# Mutating a minibinder against a DUF1653 domain-containing protein

The target is a DUF1653 domain-containing protein from Pullulanibacillus.

Target sequence: MDYEKHQKGYEFKATYSHLNHSGLLFIRNETDGSLVRELPFPCQFEKITEEEVQKAINGFFEQIEER

Starting binder sequence: SNKEASKAKKKNYKDIVMKSVNRNIKYAKKRVKGYSKRVRRKLRRALRRVKRIARRELRKAKTGDEFLEVAIEMHAMAEEALGEAIQAQAKAEQ

Predicted structure:
């Protein structure tokens, strides 16, 4: 896994996926231990950057916080 | 910290992971469209192994963390299988 981040009670693990032709973000809720989802995100090359990962994380929070 | 998930949660996590595994298999097969029959057959065999292993590991998993690790490992195995197919096709085209 290329990146691991912990924000707002969630664990995020990110890698580039040749299968998806995209970044892939694995998301788990650390507060209750639940498996949340896998979230594909766009990336410019066959390699992810920390900026792209953080943008995907922010997008996840925007989606769940809209409710 | 990693307490055992309830029966209902385990069913949900298993479905999430199997959806991921099936998507990876679908994408791998798409990536080798037009490859030789021998290479495509070899890839399909490897992907059936990934699916079999996924089901086995999902039966053992108890916590959300363990289910996540299964998803990560099955993705890595599918990536490796695809990489081997790409290499085999490139060698056959020499």

Nothing here is measured: every structure and every effect on binding is a computed prediction.

Trial 1. The binder receives G64->S and E79->P, both in helix 3. G64 only grazes target R28, G33 and L35, whereas E79 lies against target S17, H18 and L19, hydrogen bonding to S17 and to the backbone of the other two. The modeling suggests that the pair loosens binding relative to the running best, which is still the starting design. The variant has no reliable placement on the target. Proline cannot make glutamate's hydrogen bonds and tends to disrupt a helix, so it is the likelier culprit, although the two mutations are not separated.

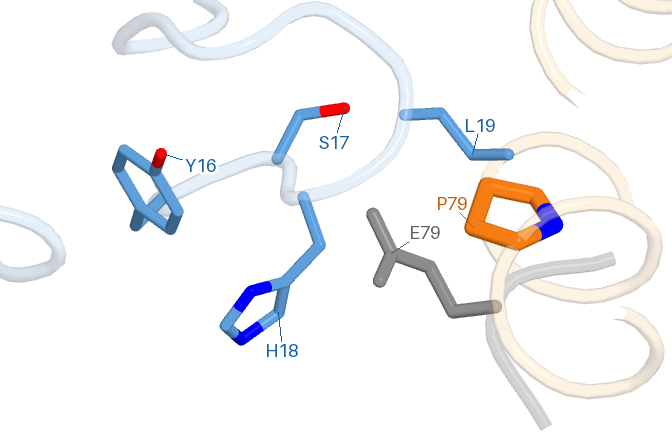
E79->P laid onto the earlier design's pose near target S17, H18 and L19, with the old side chain gray, the new one orange and target residues blue. Each close-up shows one of several predicted models, with close polar atoms joined by dashes; some don't hold up in repeat predictions, and the text doesn't count them.

Trial 2. Next come I16->R in helix 1 and L68->I in helix 3. Both original residues rest on target L35, and L68 also meets target F26 and R28. The sequence containing both is predicted to bind more loosely and is set aside. Its position on the target is uncertain. Arginine brings charge to a nonpolar contact and isoleucine changes the shape of its neighbor, so either could spoil the fit around target L35.

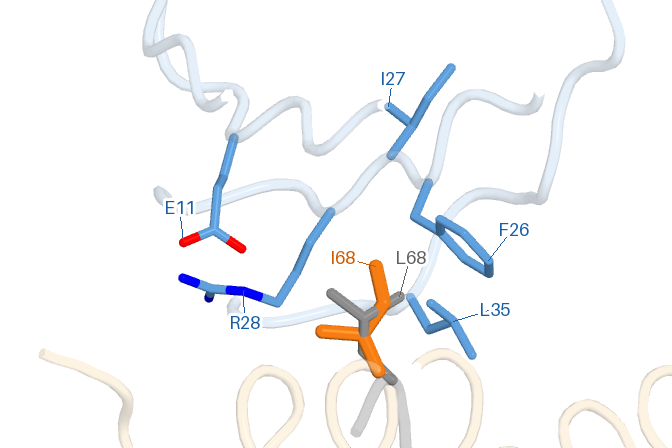
L68->I with target F26, R28 and L35.

Trial 3. Y27->K replaces a helix 1 tyrosine that lies against target L19 and N20. Predicted binding stays about where it was, and the running best keeps Y27. The lysine touches the same two residues and adds a hydrogen bond to target N20. Its hydrocarbon stem can apparently stand in for the ring, while the extra hydrogen bond brings no evident gain.

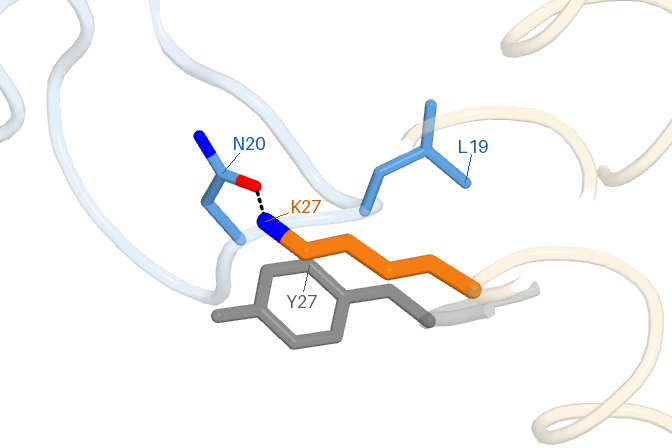
Y27->K beside target L19 and N20.

Trial 4. Y13->L, in helix 1, is combined with E79->P. Y13 sits against target S34 and L35, and E79 hydrogen bonds to the target's S17 to L19 stretch. This variant is expected to bind less tightly than the running best and is dropped. No dependable complex emerges. Proline at 79 is shared with trial 1, which strengthens the suspicion against it and leaves the effect of L13 unknown.

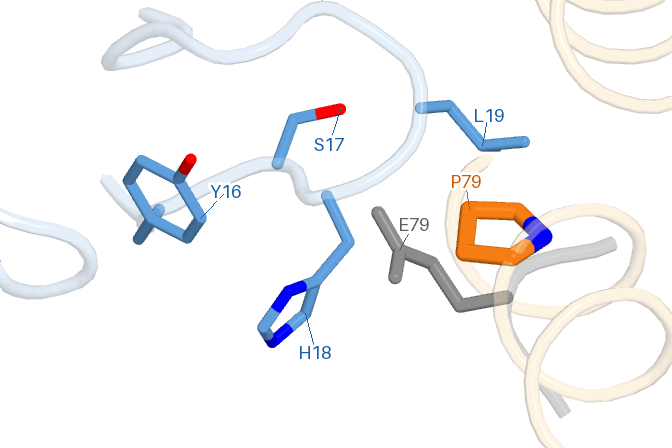
E79->P overlaid on the earlier design's pose, next to target S17, H18 and L19.

Trial 5. The same binder positions now take Y13->F and E79->D. The residues replaced are the tyrosine on target S34 and L35 and the glutamate on target S17, H18 and L19. With these mutations, computed binding comes out about equal to the running best, which stays unchanged. Keeping the ring and the negative charge may explain the tolerance, but the model cannot place this variant with confidence, so we cannot say that the contacts survive.

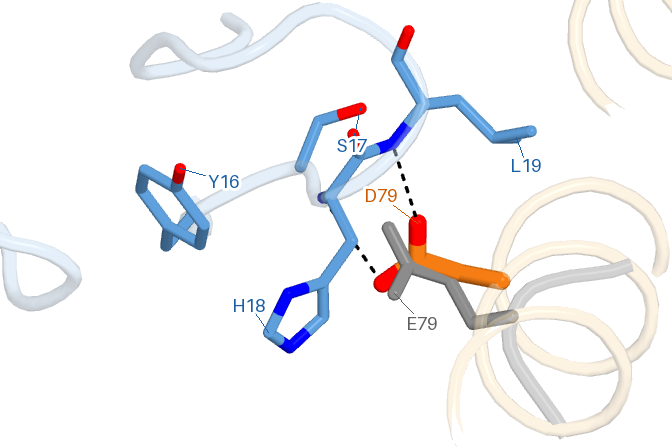
E79->D near target S17, H18 and L19.

Trial 6. R23->T and L68->K alter helices 1 and 3, respectively. R23 forms a salt bridge with target E38, and L68 nestles against target F26, R28 and L35. Under these mutations, predicted binding is worse, and neither is kept. With no trustworthy pose, we can reason only from chemistry: threonine cannot form the salt bridge, and lysine would put a positive charge beside target R28 and two hydrophobic side chains.

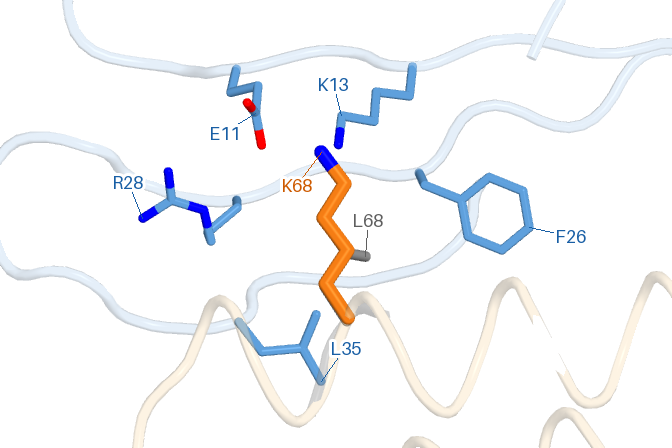
L68->K laid onto the earlier design's pose among target K13, F26, R28 and L35.

Trial 7. L68->K is now paired with E79->Q, changing the binder's contacts with target F26, R28 and L35 and with target S17 to L19. The modeling suggests looser binding than for the running best, so the pair is discarded. The binding arrangement is unresolved. Glutamine keeps glutamate's length but loses its charge, which could weaken hydrogen bonds to backbone NH groups. However, K68 also appears in trial 6 and could account for the loss by itself.

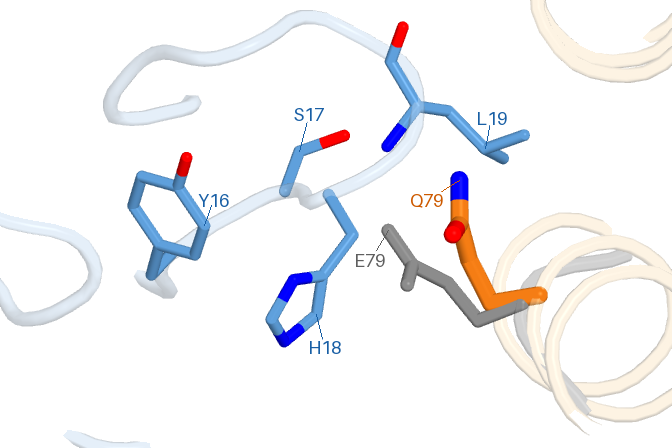
E79->Q overlaid on the earlier design's pose by target S17, H18 and L19.

Trial 8. H75->N and E79->D shorten two residues one turn apart on helix 3. Both originals hydrogen bond to target S17, and H75 also leans on target L24. The resulting sequence is predicted to bind more loosely and is not retained. It has no well-defined pose. Since D79 is tolerated alongside F13 in trial 5, suspicion falls on losing the histidine ring, or on shortening both partners of target S17 at once.

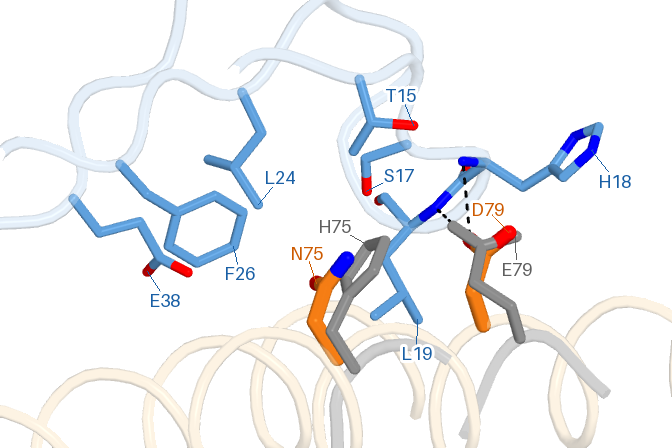
H75->N and E79->D with target S17, H18, L19, L24 and F26.

Trial 9. S20->T and N24->S sit on successive turns of helix 1. S20 hydrogen bonds to target E38, and N24 touches target L19. Predicted binding goes down, leaving the running best as it is. The model offers no firm geometry to inspect. Threonine keeps a hydroxyl but adds a branch that might misdirect it, while the shorter serine may fall short of target L19.

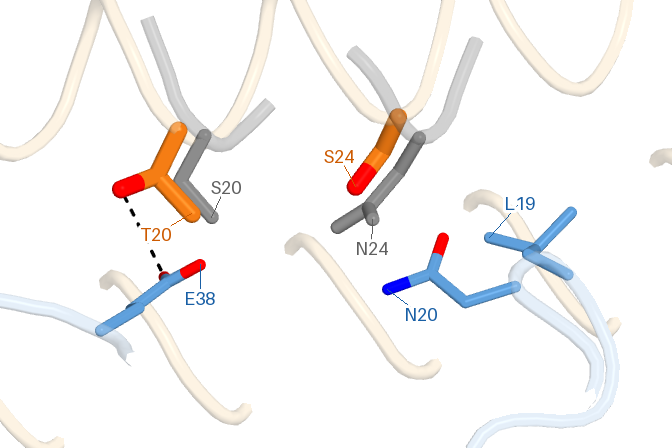
S20->T and N24->S near target L19, N20 and E38.

Trial 10. N24->L and Y27->V change two binder residues that share target L19, with Y27 also reaching target N20. This variant is expected to bind less tightly than the running best and is left behind. Its placement is too uncertain to assign contacts. Nonpolar side chains seem natural partners for a leucine, but hydrophobicity alone is evidently not enough. Valine may be too short, or leucine may be the wrong shape for position 24.

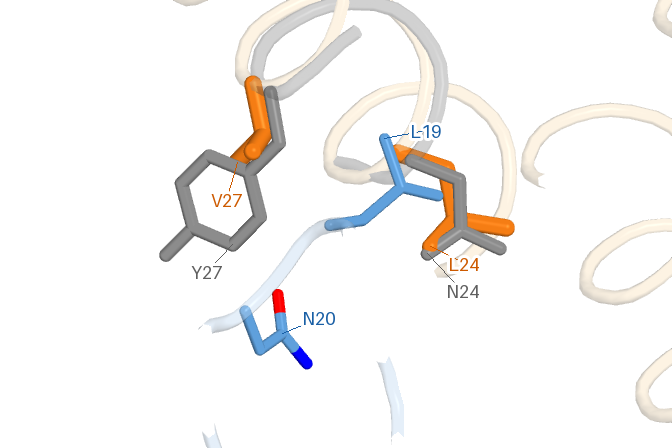
N24->L and Y27->V beside target L19 and N20.

Trial 11. N24->G removes the binder side chain that meets target L19. With this single mutation, computed binding comes out weaker than for the running best, so N24 stays. Although no credible pose is found, the loss can be assigned to one position. Glycine offers almost no packing surface and makes a helix more flexible, and both effects may contribute.

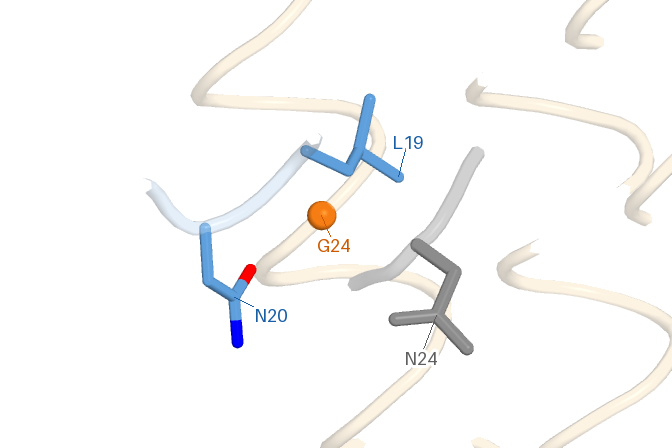
N24->G next to target L19 and N20.

Trial 12. R23->I and E69->P each replace one of the binder's salt-bridging residues: R23 pairs with target E38, and E69, in helix 3, with target K13. Under these mutations, binding is predicted to be worse, and the starting design remains the running best. The model does not settle on a complex. Removing two charge pairs while putting proline into a helix gives several plausible causes that this trial cannot distinguish.

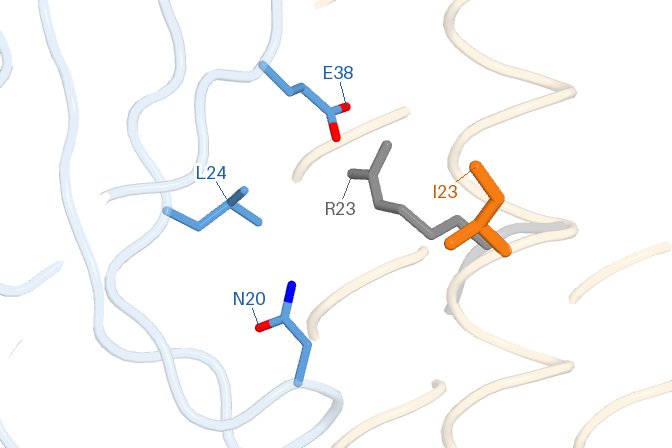
R23->I near target N20, L24 and E38.

Trial 13. Y27->L exchanges the binder's aromatic contact with target L19 and N20 for an aliphatic side chain. The modeled complex suggests much tighter binding, and this variant becomes the running best. L27 rests on target L19, and binder I72 gains a contact with target K13. A compact nonpolar side chain may seat better against L19 than bulky tyrosine or charged lysine, while reaching further than valine. Leucine also favors a helix, though the small change in contacts does not fully explain so large a gain.

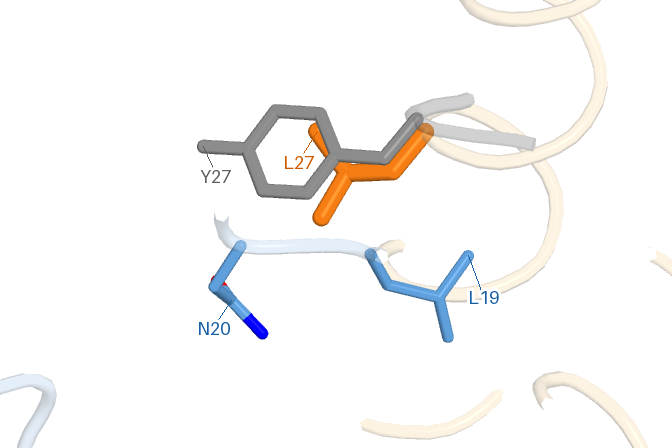
Y27->L beside target L19 and N20.

Trial 14. With L27 in place, the binder takes N24->W and, in helix 3, L82->I. Both old residues touch target L19. The sequence containing the pair is predicted to bind more tightly and becomes the running best. I82 keeps the L19 contact, while W24 spreads across target L19, L24, F26 and E38. Elsewhere, binder I16 reaches target R37, A71 meets target F26, and R23 gains a salt bridge to target E38, although binder R31 loses target H21. The broad indole ring plausibly covers a surface that asparagine, serine, leucine and glycine cannot span, but a contribution from I82 cannot be excluded.

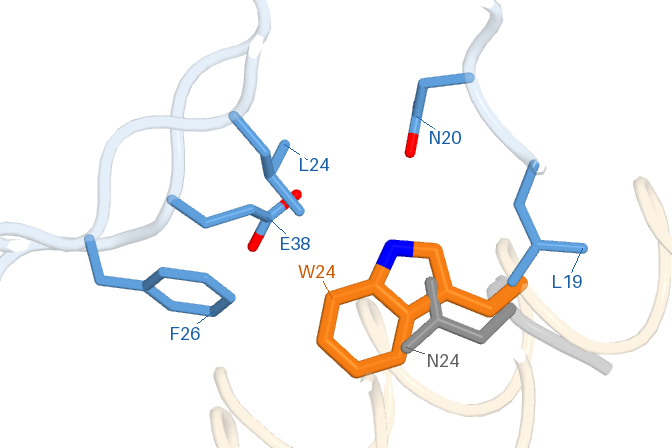
N24->W with target L19, L24, F26 and E38.

Trial 15. R23->K and D65->P alter the binder's salt bridges to target E38 and R28, respectively. D65, in helix 3, also sits near the like charge of target E11. Predicted binding goes down, and both mutations are dropped. K23 merely brushes target N20 and P40, while P65 touches target R28 without a charge to pair with it. Losing both salt bridges probably outweighs the relief of repulsion and a hydrogen bond gained between binder E79 and target S17. Keeping a positive charge, as lysine does, does not guarantee keeping the partner.

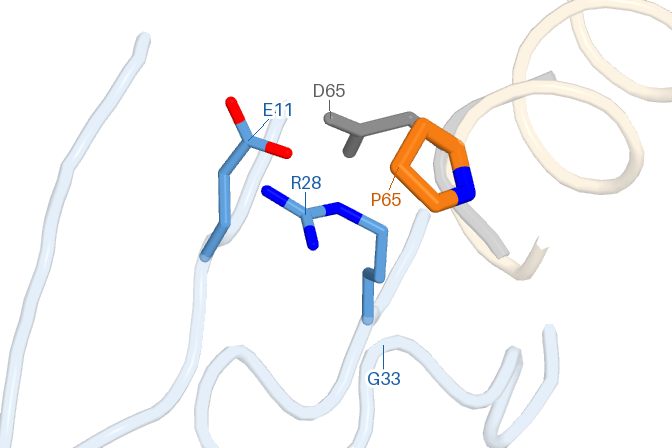
D65->P near target E11, R28 and G33.

Trial 16. The mutations are L27->I and L68->Y. In the running best, L27 now lies against target N20, and L68 against target F26, R28 and L35. This variant is expected to bind far more tightly and takes over as the running best. I27 sits on target L19, and Y68 covers target R28, S34 and L35. Binder Y13 trades target L35 for packing and a hydrogen bond with target D32, and R31 regains its hydrogen bond to target H21. Binder I16 and W24 lose target R37 and L24, respectively. Tyrosine's flat, uncharged ring may suit this partly polar patch better than leucine, isoleucine or lysine, though neither mutation is tested alone.

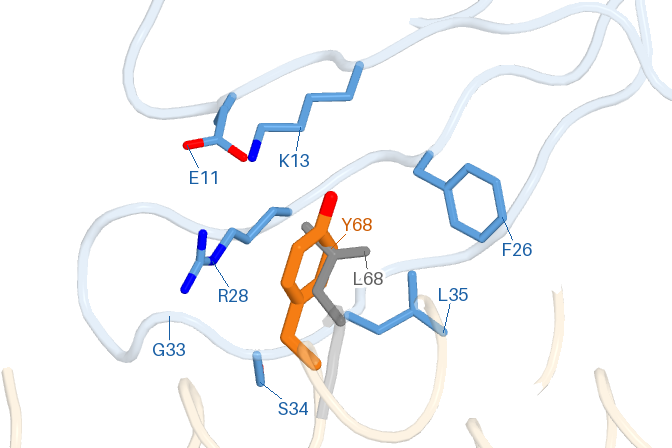
L68->Y among target F26, R28, S34 and L35.

Trial 17. A28->V and R31->F are both in binder helix 1. A28 makes only glancing contact with target L19, while R31 lies against target H21 and hydrogen bonds to it. With these mutations, computed binding comes out far weaker than for the running best, which is retained. The model loses any clear placement of the binder. Phenylalanine cannot supply the hydrogen bond, and valine may crowd the packing around target L19, so either or both could be responsible.

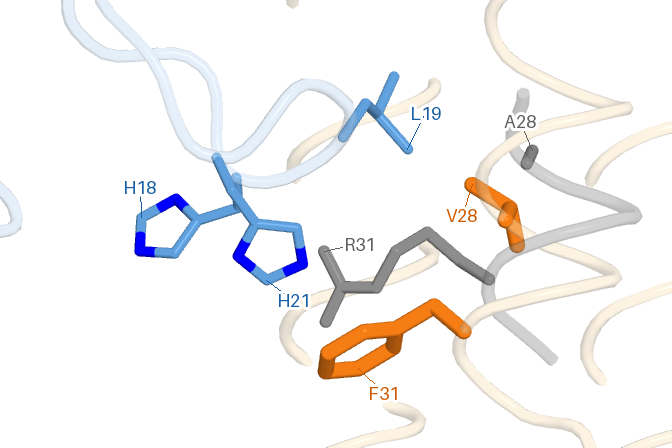
A28->V and R31->F near target H18, L19 and H21.

Trial 18. I16->T and I82->E put polar residues where the binder touches target L35 and L19, respectively. Under this pair, predicted binding is essentially unaffected, and the running best keeps both isoleucines. T16 and E82 preserve the two contacts. Binder H75 takes over from E79 in touching and hydrogen bonding to target S17, and R31 gains a hydrogen bond to the backbone of target L19. The carbon portions of the new side chains may provide enough packing, or the rearrangements may offset a loss.

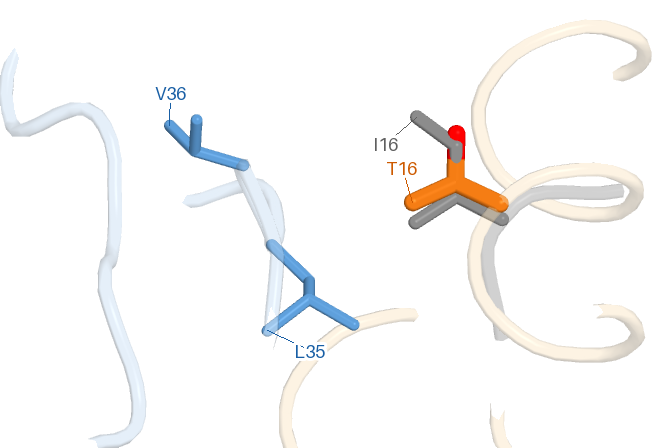
I16->T beside target L35 and V36.

Trial 19. H75->N is made on its own, replacing a binder ring that now rests on target L24 and F26. The modeled complex suggests much looser binding than for the running best, so H75 stays. N75 keeps target F26 but no longer reaches L24. Binder Y13 loses target D32, and Y68 leaves target S34 to touch K13 and hydrogen bond to the backbone of F26. A salt bridge gained between binder E69 and target K13 does not compensate. The histidine ring probably helps seat helix 3, a reading that also fits trial 8.

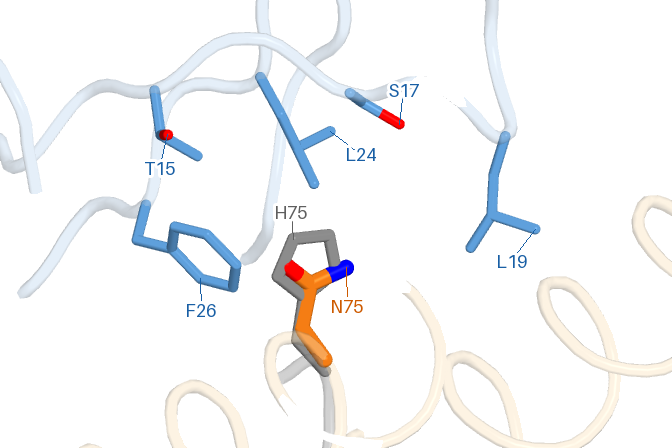
H75->N with target S17, L24 and F26.

The best design overall comes from trial 16 and differs from the start by N24->W, Y27->I, L68->Y and L82->I. It is predicted to bind far better than the starting design, with a confidently modeled interface.

Final binder sequence: SNKEASKAKKKNYKDIVMKSVNRWIKIAKKRVKGYSKRVRRKLRRALRRVKRIARRELRKAKTGDEFYEVAIEMHAMAEEAIGEAIQAQAKAEQ

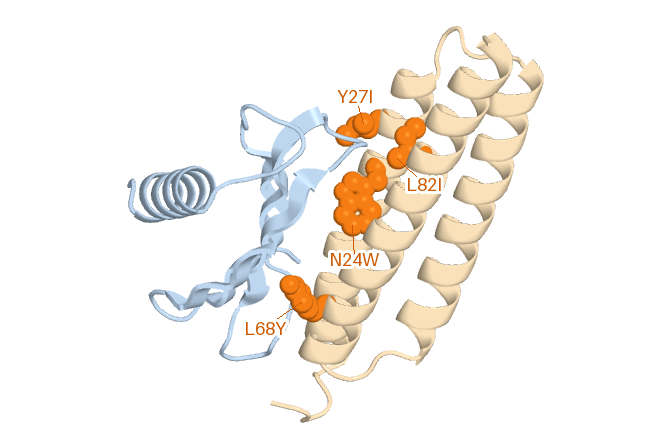
The final complex, with the target pale blue, the binder pale orange and the side chains that differ from the start as orange spheres.

The predictions favor a binder that uses helices 1 and 3 to surround target L19 and cover nearby F26 and L35. At binder position 27 they favor leucine or isoleucine, and Y27->L is the only gain traced to a single mutation. They also favor rings: W24 across target L19, F26 and E38, Y68 across target R28, S34 and L35, and H75 on target L24 and F26. The evidence for W24 and Y68 comes from paired mutations, whereas that for H75 is direct. Binder I72 adds nonpolar packing on target M1 and F26, while positions 16 and 82 appear to tolerate polar residues, at least together.

Around this packing, the predictions favor keeping the polar partners. Binder S20 and W24 hydrogen bond to target E38, and R23 forms a salt bridge with it. Binder D65 pairs with target R28, R31 hydrogen bonds to target H21, and Y13 to target D32. An acidic residue at binder position 79 appears to suit target S17 and the backbone of H18 and L19.

The predictions argue against glycine at binder position 24 and asparagine at 75. Less directly, since these changes only appear in pairs, they argue against proline in helix 3, lysine at 68, and replacing the arginines at 23 and 31.